Reshaping a nanobody against a bacterial anti-anti-sigma factor

The surface this nanobody covers, on a bacterial anti-anti-sigma factor, takes in part of a beta sheet, the loops beside it and the start of a helix near the C-terminus. It mixes hydrophobic side chains with polar and charged ones. Every structure and effect on binding described here is a model's informed guess, and none has been measured.

Target sequence: MGVPLIEHDRYLLVPIQSRLTDTELSELRAALLRWVREQHPRGVMIDVTLLDVLDAYAVRTLSDVGHWARLGGAPTVVVGIRSEVAQAMDRFGLAFEEVATAPNWAEGLRVLAESA

Starting nanobody: QVQLVESGGGLVQPGGSLRLSCVASGFTFSDSIMNWFRQAPGKEREFVAGVIIIFGSTYYADSVKGRFTVSRDDAKNTVYLQMNSLKPEDTGVYYCKRHDYDTPDTLWGQGTQVTVSS

Backbone model:
């Protein structure tokens, strides 16, 4: 799996650099939830700024991460959904249901700090 | 005016080294998350390496770990990609890309050609 998992100040930072296949998304989900279980981070921030599209499987998988990470004690935020991507998601009826969103890293970290 | 300018590409033999530069202007360098991408002819652009400037954290694609190193010179608003043990598979146009810690803006450079060939 090529998505870096970076620890900073006990937050787990996940910069996704390119579109992932369904298999890669499933592997990312497993890796993130394992980290939450084993390391108990203060929160998880998933950065999608570099992605031009978020399809149904990606939105569902990342939402699922947020749901289970929260139950494991780690609030989760998705940051960097650019306006064009958000508009396309809205047209296809896609929304992040079980995970917070924020426009950028600074706001995302603030959301996580407030949730702790 | 916001700009990224890559340089340092060229022709090199397999096993050789190159150092690429990405000079940034028109934004607060410390707020940057900087990434290197490459694109070979006929292929999709792929991630190579990155750095979160404010945190100092670097990260790499599996295909380049141990061979490439990201560094920076904050005084010059510059990120470097040191490429060692180059292989023909590393051939392509290398781009830097920036996005901001405080805003959702992204920016691409124009690219620099790297050719690894006997």
């Amino acid at each position: 799996m090529g998505v870096p998992l970076i620890e900073h100040d006990r937050y787990l930072l996940v910069p996704i650099q390119s579109r992932l296949t369904d298999t890669e998304l499933s592997e990312l989900r497993a890796a993130l939830l394992r980290w939450v279980r084993e390391q108990h981070p203060r929160g998880v921030m998933i950065d999608v700024t570099l992605l031009d599209v978020l399809d149904a499987y990606a939105v569902r998988t990342l939402s699922d991460v947020g749901h289970w990470a929260r139950l494991g004690g780690a609030p989760t935020v998705v940051v960097g959904i650019r306006s064009e991507v958000a508009q396309a998601m809205d047209r296809f009826g896609l929304a992040f249901e079980e995970v917070a969103t924020a426009p950028n890293w600074a706001e995302g970290l603030r959301v996580l700090a407030e949730s702790a | 005016q916001v700009q990224l300018v890559e340089s340092g590409g060229g022709l090199v033999q397999p096993g050789g080294s190159l150092r690429l530069s990405c000079v940034a202007s028109g934004f607060t360098f410390s707020d940057s998350i900087m990434n290197w991408f490459r694109q070979a002819p006929g292929k999709e652009r792929e991630f190579v390496a990155g750095v979160i400037i404010i945190f100092g954290s670097t990260y790499y694609a599996d295909s380049v770990k141990g061979r490439f190193t990201v560094s920076r010179d904050d005084a010059k608003n510059t990120v470097y990609l040191q490429m060692n043990s180059l292989k023909p598979e590393d051939t392509g146009v290398y781009y830097c890309k920036r996005h901001d810690y405080d805003t959702p803006d992204t920016l691409w450079g124009q690219g620099t050609q790297v050719t690894v060939s006997s």

Numbering runs sequentially along each chain and follows no antibody scheme. The binder's Ile33 in CDR1 and Ile52 in CDR2 rest on the target's Trp105, while framework residues Phe37 and Phe47 meet the target's Gln17. CDR3 spans the region from the target's Asp47 to its helix. Each round alters the binder in the best design so far and is compared with that design.

Round 1 makes the replacement p.Phe55Arg in CDR2, which is predicted to be strongly deleterious. Phe55 lies against the target's His8, Leu13, Trp105 and Leu109, a largely hydrophobic patch between strands and helix. With arginine, the model cannot place the binder reliably. A charged group is costly to bury, and this patch probably offers little in return.

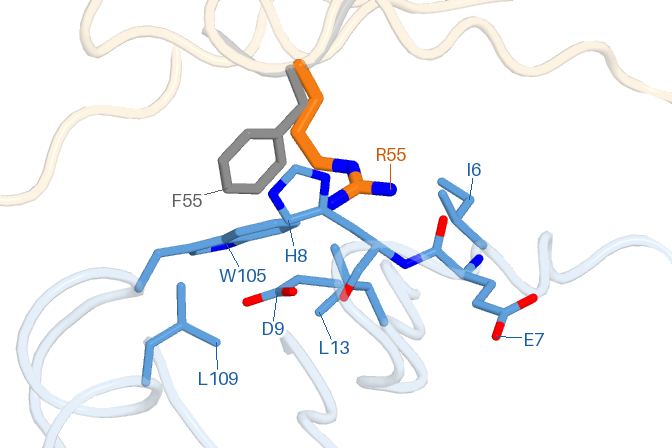
p.Phe55Arg laid onto the earlier pose near the target's His8, Leu13, Trp105 and Leu109, with the old side chain gray, the new one orange and target residues blue. Throughout, dashed lines are the polar contacts of just the one model drawn; the description keeps to bonds found in a majority of the models.

Round 2 combines p.Ile52Trp/p.Pro104Asp and ranks far lower. Ile52 touches the target's Trp105, whereas the binder's Pro104 in CDR3 only grazes the target's Thr49, Arg82 and Pro103. The variant has no dependable binding mode. Tryptophan may crowd the interface, or losing proline may loosen the loop; the pair does not reveal which.

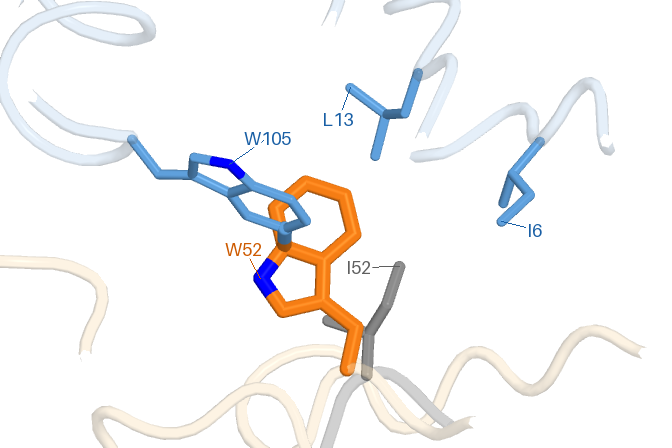
p.Ile52Trp beside the target's Ile6, Leu13 and Trp105.

In round 3, p.Tyr101Lys in CDR3 comes out far behind in the prediction. Tyr101 makes backbone-to-backbone hydrogen bonds with the target's Trp105 and Ala106, and also nestles against both and Leu109. Lysine has the same backbone atoms, yet the arrangement of the complex becomes uncertain. This suggests that the ring's broad surface matters too.

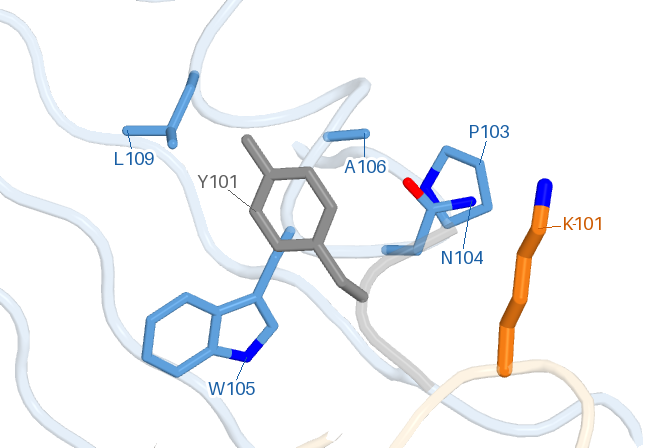
p.Tyr101Lys laid onto the earlier pose near the target's Trp105, Ala106 and Leu109.

Round 4 tries p.His99Tyr, also in CDR3, and is predicted to bind much worse. His99 hydrogen-bonds to the target's Asp47 and leans on Thr49 and Leu50. No convincing complex emerges with tyrosine, whose longer, rigid side chain may be unable to fit while serving the aspartate.

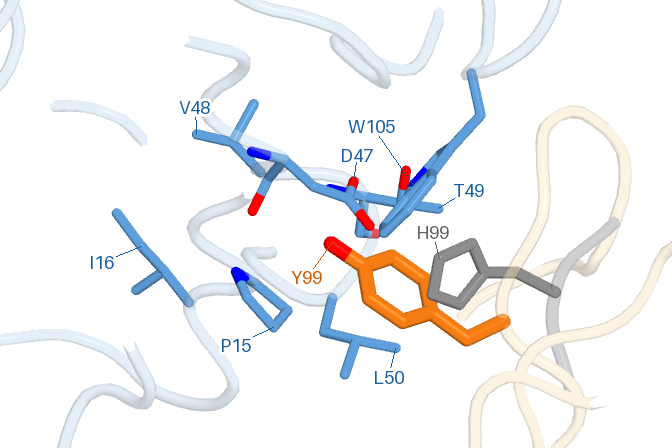
p.His99Tyr laid onto the earlier pose near the target's Asp47, Thr49 and Leu50.

Round 5 brings p.Thr106Ser, late in CDR3, and ranks far lower. The binder's Thr106 only brushes the target's Thr49 and Arg82, and serine removes just a methyl group, but the model no longer settles on a placement. Such light contacts do not explain so large a loss.

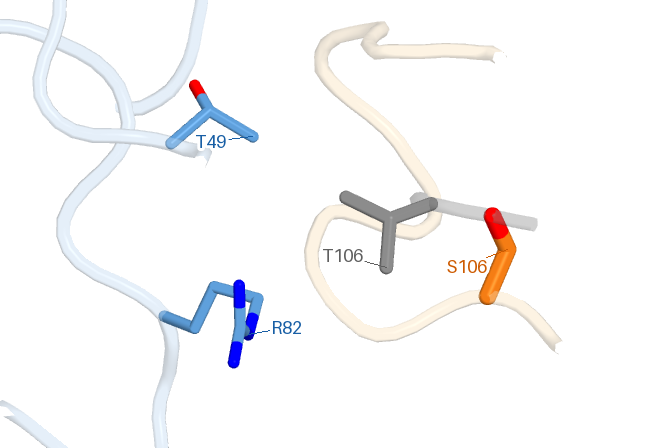
p.Thr106Ser laid onto the earlier pose near the target's Thr49 and Arg82.

Round 6 introduces p.Lys97Val at the base of CDR3, which is predicted to be beneficial. Lys97 touches the target's Leu50 but holds a positive charge close to the target's Arg82. Valine keeps the leucine contact without that charge, and a hydrogen bond appears between the binder's Asn35 and the target's Gln17. Relief of repulsion is a likely reason for the gain, and Val97 is carried forward.

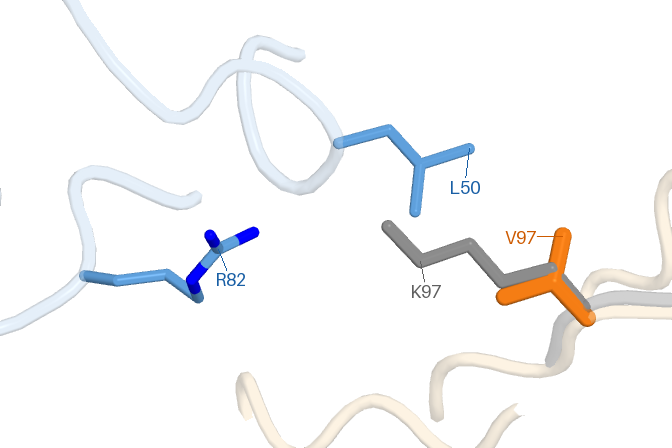
p.Lys97Val beside the target's Leu50 and Arg82.

In round 7, p.Phe55Glu is predicted to weaken binding greatly. In the best design so far, Phe55 covers the target's His8, Leu13 and Trp105; with glutamate, the docking becomes unreliable. Both signs of charge have now fared badly here, consistent with a patch that needs a nonpolar partner.

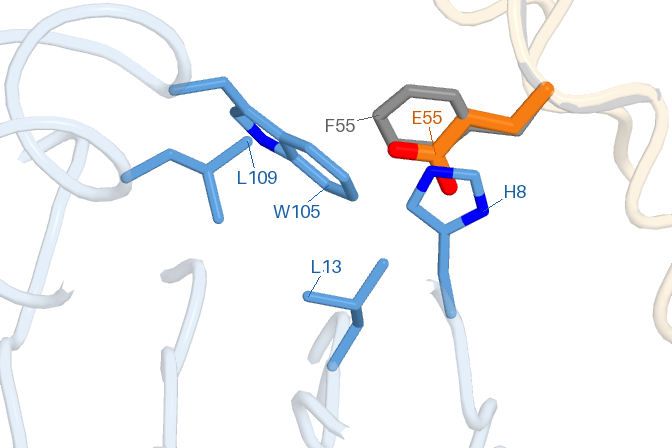
p.Phe55Glu laid onto the earlier pose near the target's His8, Leu13, Trp105 and Leu109.

Round 8 makes p.Tyr59Asp in CDR2 and comes out far behind in the prediction. Tyr59 lies across the target's Pro4, Ile6 and Pro15, and proline rings often stack well against aromatic faces. Aspartate, short and charged, is a poor match for that surface, which plausibly explains why the model finds no trustworthy complex.

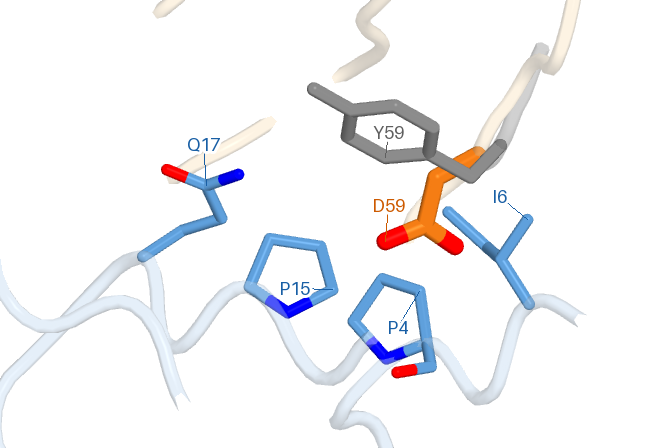
p.Tyr59Asp laid onto the earlier pose near the target's Pro4, Ile6 and Pro15.

Round 9, p.Thr103Gln in CDR3, is predicted to be neutral. The binder's Thr103 just skims the target's Asn104, and the longer glutamine does no more. The position seems peripheral, and threonine stays.

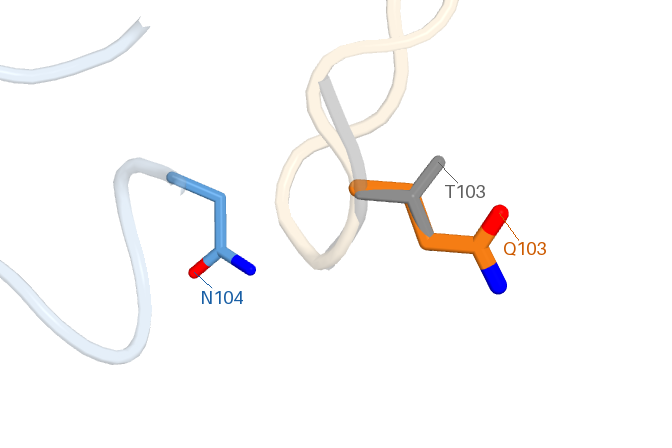
p.Thr103Gln beside the target's Asn104.

Round 10 changes the neighboring residue with p.Asp102Asn and ranks higher. Both aspartate and asparagine form a hydrogen bond involving the backbone with the target's Asn104, so the contacts do not account for the gain. The replacement removes a negative charge while preserving shape, which may ease the approach to the target. Asn102 joins Val97 in the best design so far.

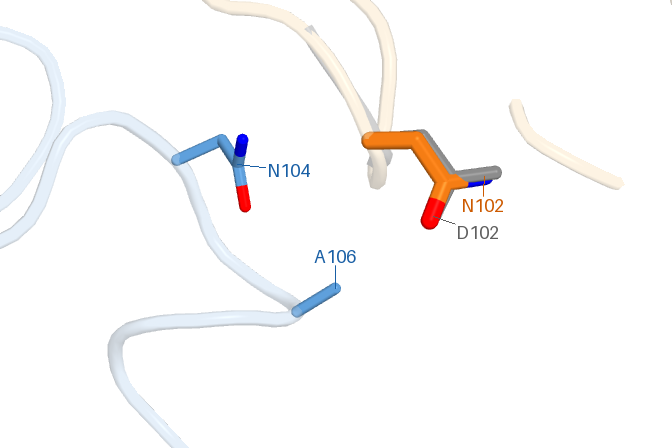
p.Asp102Asn beside the target's Asn104 and Ala106.

Round 11 pairs p.Val97Met/p.Tyr101Gln and is predicted to bind much worse. Methionine presses on the target's Leu50, which valine by now only grazes. Gln101 retains the backbone bonds to the target's Trp105 and Ala106 but gives up the tyrosine's packing against them and Leu109. That lost surface is the likelier cause, though a cost from methionine cannot be excluded.

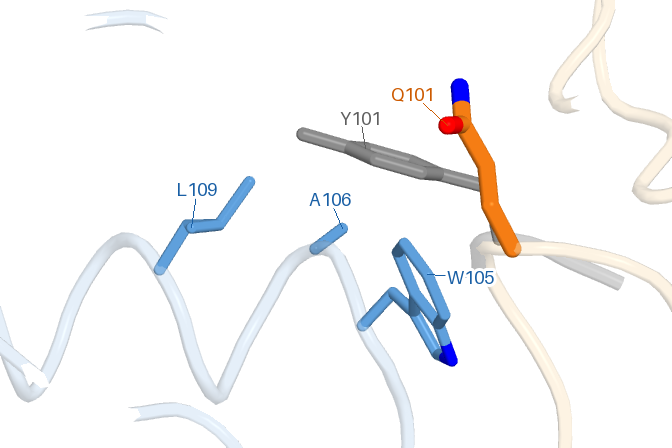
p.Tyr101Gln beside the target's Trp105, Ala106 and Leu109.

In round 12, p.Phe55Tyr/p.His99Asp is predicted to be strongly deleterious, and the binder's position becomes uncertain. Tyrosine adds a hydroxyl where Phe55 meets the target's His8, Leu13, Trp105 and Leu109. Aspartate puts a negative charge where His99 hydrogen-bonds to the target's Asp47, itself negative. Either could be responsible.

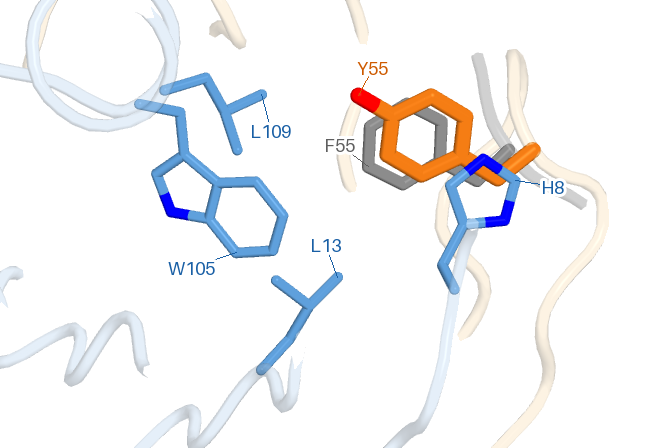
p.Phe55Tyr beside the target's His8, Leu13, Trp105 and Leu109.

Round 13 applies p.Tyr59Gln/p.Tyr101Arg and ranks far lower. It removes the ring over the target's Pro4, Ile6 and Pro15 together with the ring beside Trp105, Ala106 and Leu109, and no credible complex remains. Flexible polar side chains probably cover these surfaces poorly, but their separate effects are unknown.

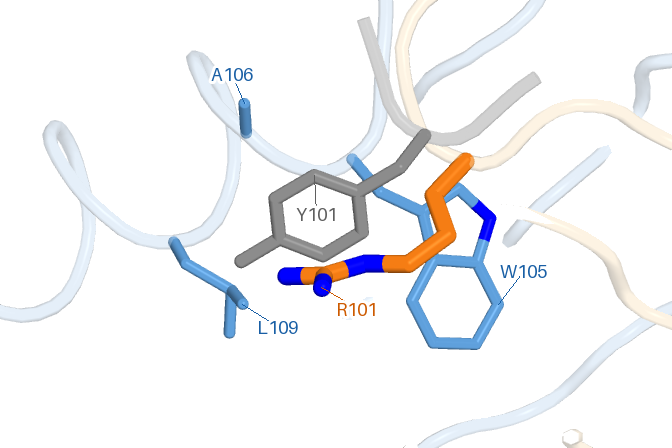
p.Tyr101Arg beside the target's Trp105, Ala106 and Leu109.

Round 14 combines p.His99Gln/p.Thr106Ile and comes out ahead in the prediction. Gln99 preserves the hydrogen bond to the target's Asp47 and touches Thr49 and Leu50, where histidine at this stage rests only on Thr49. The binder's Ile106 sits snugly against the target's Thr49, Leu50 and Arg82, which threonine merely brushes. Fuller packing around these loops plausibly helps, but neither replacement can be credited alone. Both are kept.

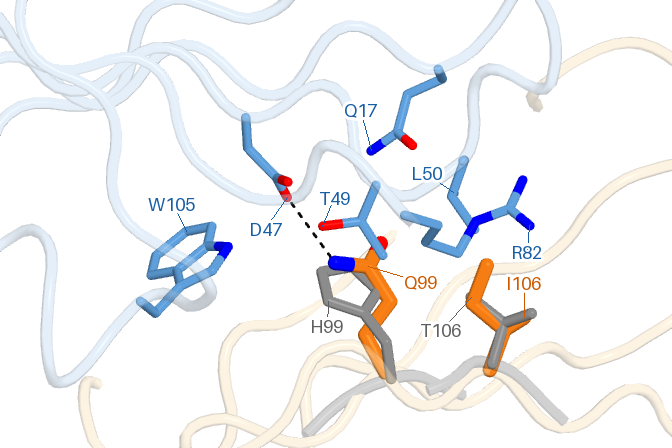
p.His99Gln/p.Thr106Ile among the target's Asp47, Thr49, Leu50 and Arg82.

Round 15, p.Ile52Lys/p.Phe55Ile, is predicted to weaken binding greatly. Both original residues touch the target's Trp105, and Phe55 also reaches His8, Leu13 and Leu109. The variant cannot be docked with assurance. A charge beside the tryptophan and a smaller side chain over the patch could each contribute.

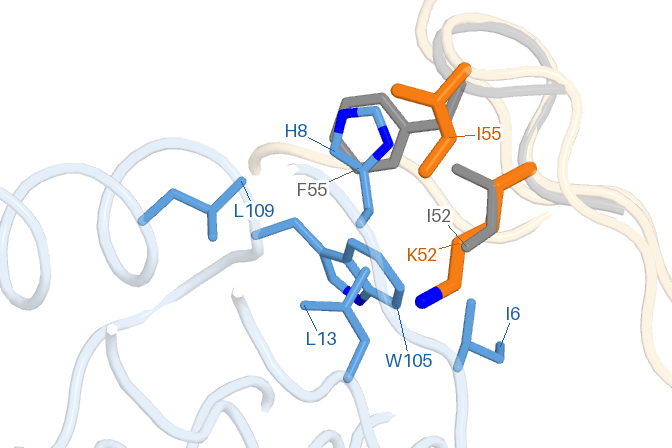
p.Ile52Lys/p.Phe55Ile laid onto the earlier pose near the target's His8, Leu13, Trp105 and Leu109.

In round 16, p.Tyr101Asn is predicted to bind worse. The backbone bonds to the target's Trp105 and Ala106 survive, but the packing against them and Leu109 disappears. The binder's Phe55 also loses touch with Leu109. Made alone, this replacement supports the idea that the tyrosine side chain contributes beyond those hydrogen bonds.

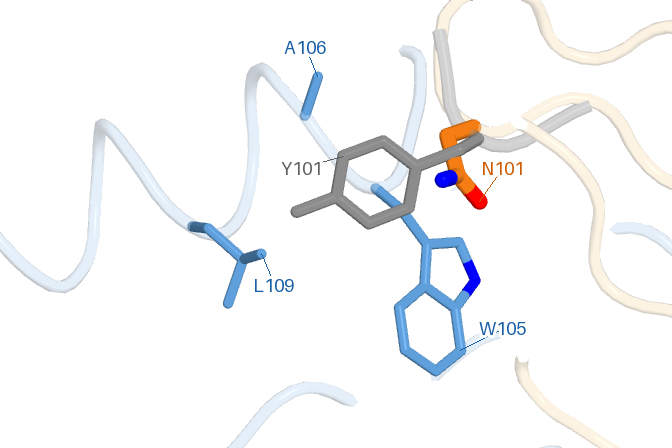
p.Tyr101Asn beside the target's Trp105, Ala106 and Leu109.

Round 17 makes p.Phe55Leu and ranks lower. Leucine still meets the target's His8 but no longer reaches Leu13, Trp105 or Leu109. Being nonpolar is apparently not enough: the breadth of the phenyl ring seems necessary to bridge strands and helix.

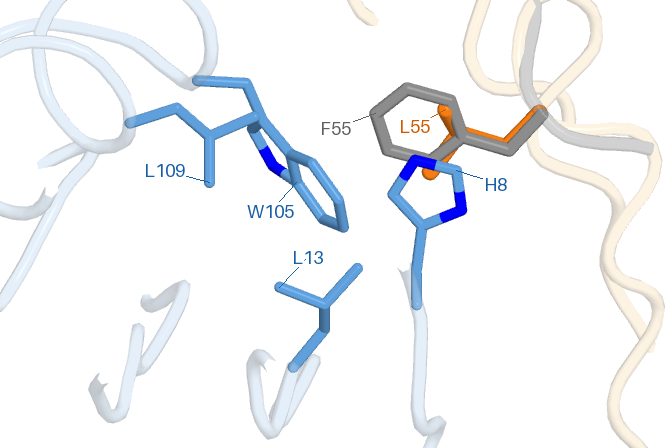
p.Phe55Leu beside the target's His8, Leu13, Trp105 and Leu109.

With p.Tyr59Leu, round 18 comes out far behind in the prediction. Leucine holds on to the target's Pro4 and Ile6 but loses Pro15, and the hydrogen bond from the binder's Asn35 to the target's Gln17 vanishes. The shorter side chain may let this side of the interface shift.

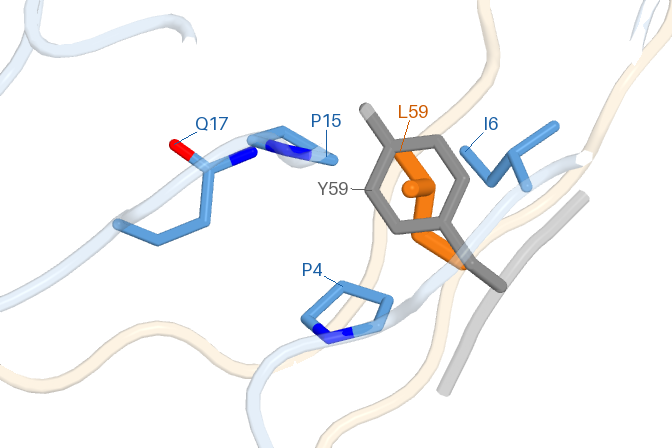
p.Tyr59Leu beside the target's Pro4, Ile6, Pro15 and Gln17.

Round 19 tries p.Tyr59Phe, which is predicted to be neutral. Phenylalanine covers the target's Pro4, Ile6 and Pro15 just as tyrosine does. Set beside the aspartate and leucine results, this suggests that the ring matters and the hydroxyl is dispensable. Tyr59 is retained.

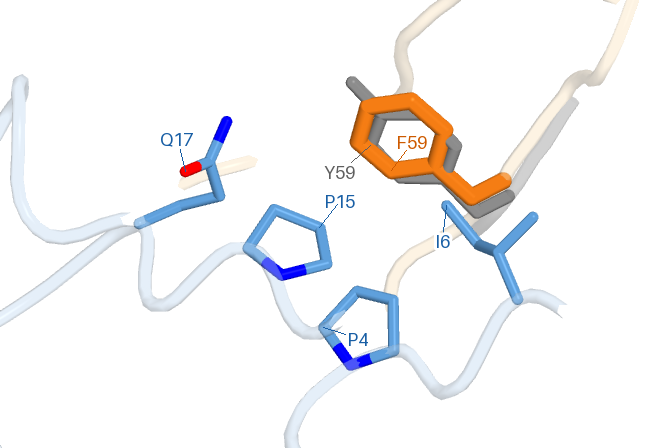
p.Tyr59Phe beside the target's Pro4, Ile6, Pro15 and Gln17.

The best design overall is the one from round 14, carrying p.Lys97Val/p.His99Gln/p.Asp102Asn/p.Thr106Ile. It ranks far higher than the starting nanobody, and the model is confident of its interface.

Final nanobody: QVQLVESGGGLVQPGGSLRLSCVASGFTFSDSIMNWFRQAPGKEREFVAGVIIIFGSTYYADSVKGRFTVSRDDAKNTVYLQMNSLKPEDTGVYYCVRQDYNTPDILWGQGTQVTVSS

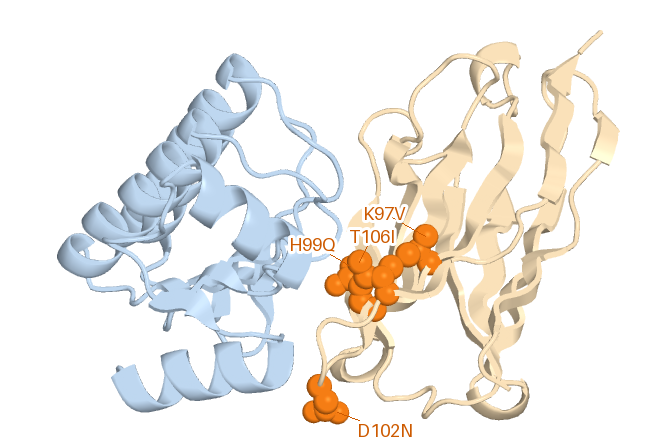
The whole final complex, with the target pale blue, the binder pale orange and side chains that differ from the start as orange spheres.

Against this target, the predictions favor aromatic rings at binder positions 55, 59 and 101. Phe55 spans the target's His8, Leu13, Trp105 and Leu109. Tyrosine or phenylalanine at 59 covers the target's Pro4, Ile6 and Pro15. Tyr101 adds packing to its backbone bonds at the start of the target's helix. The binder's Ile33, Ile52, Phe37 and Phe47 complete the hydrophobic face, though none is tested alone, and its Asn35 hydrogen-bonds to the target's Gln17.

Elsewhere in CDR3, the predictions favor uncharged residues: valine at 97 near the target's Leu50, and asparagine at 102 beside the target's Asn104. They also favor, as a pair, glutamine at 99 to hydrogen-bond with the target's Asp47 and isoleucine at 106 to meet its Thr49, Leu50 and Arg82. Binder position 103 accepts threonine or glutamine. The predictions argue against charged or smaller side chains in place of the aromatic rings, tyrosine at 99, serine at 106, and a positive charge at 97 next to the target's Arg82.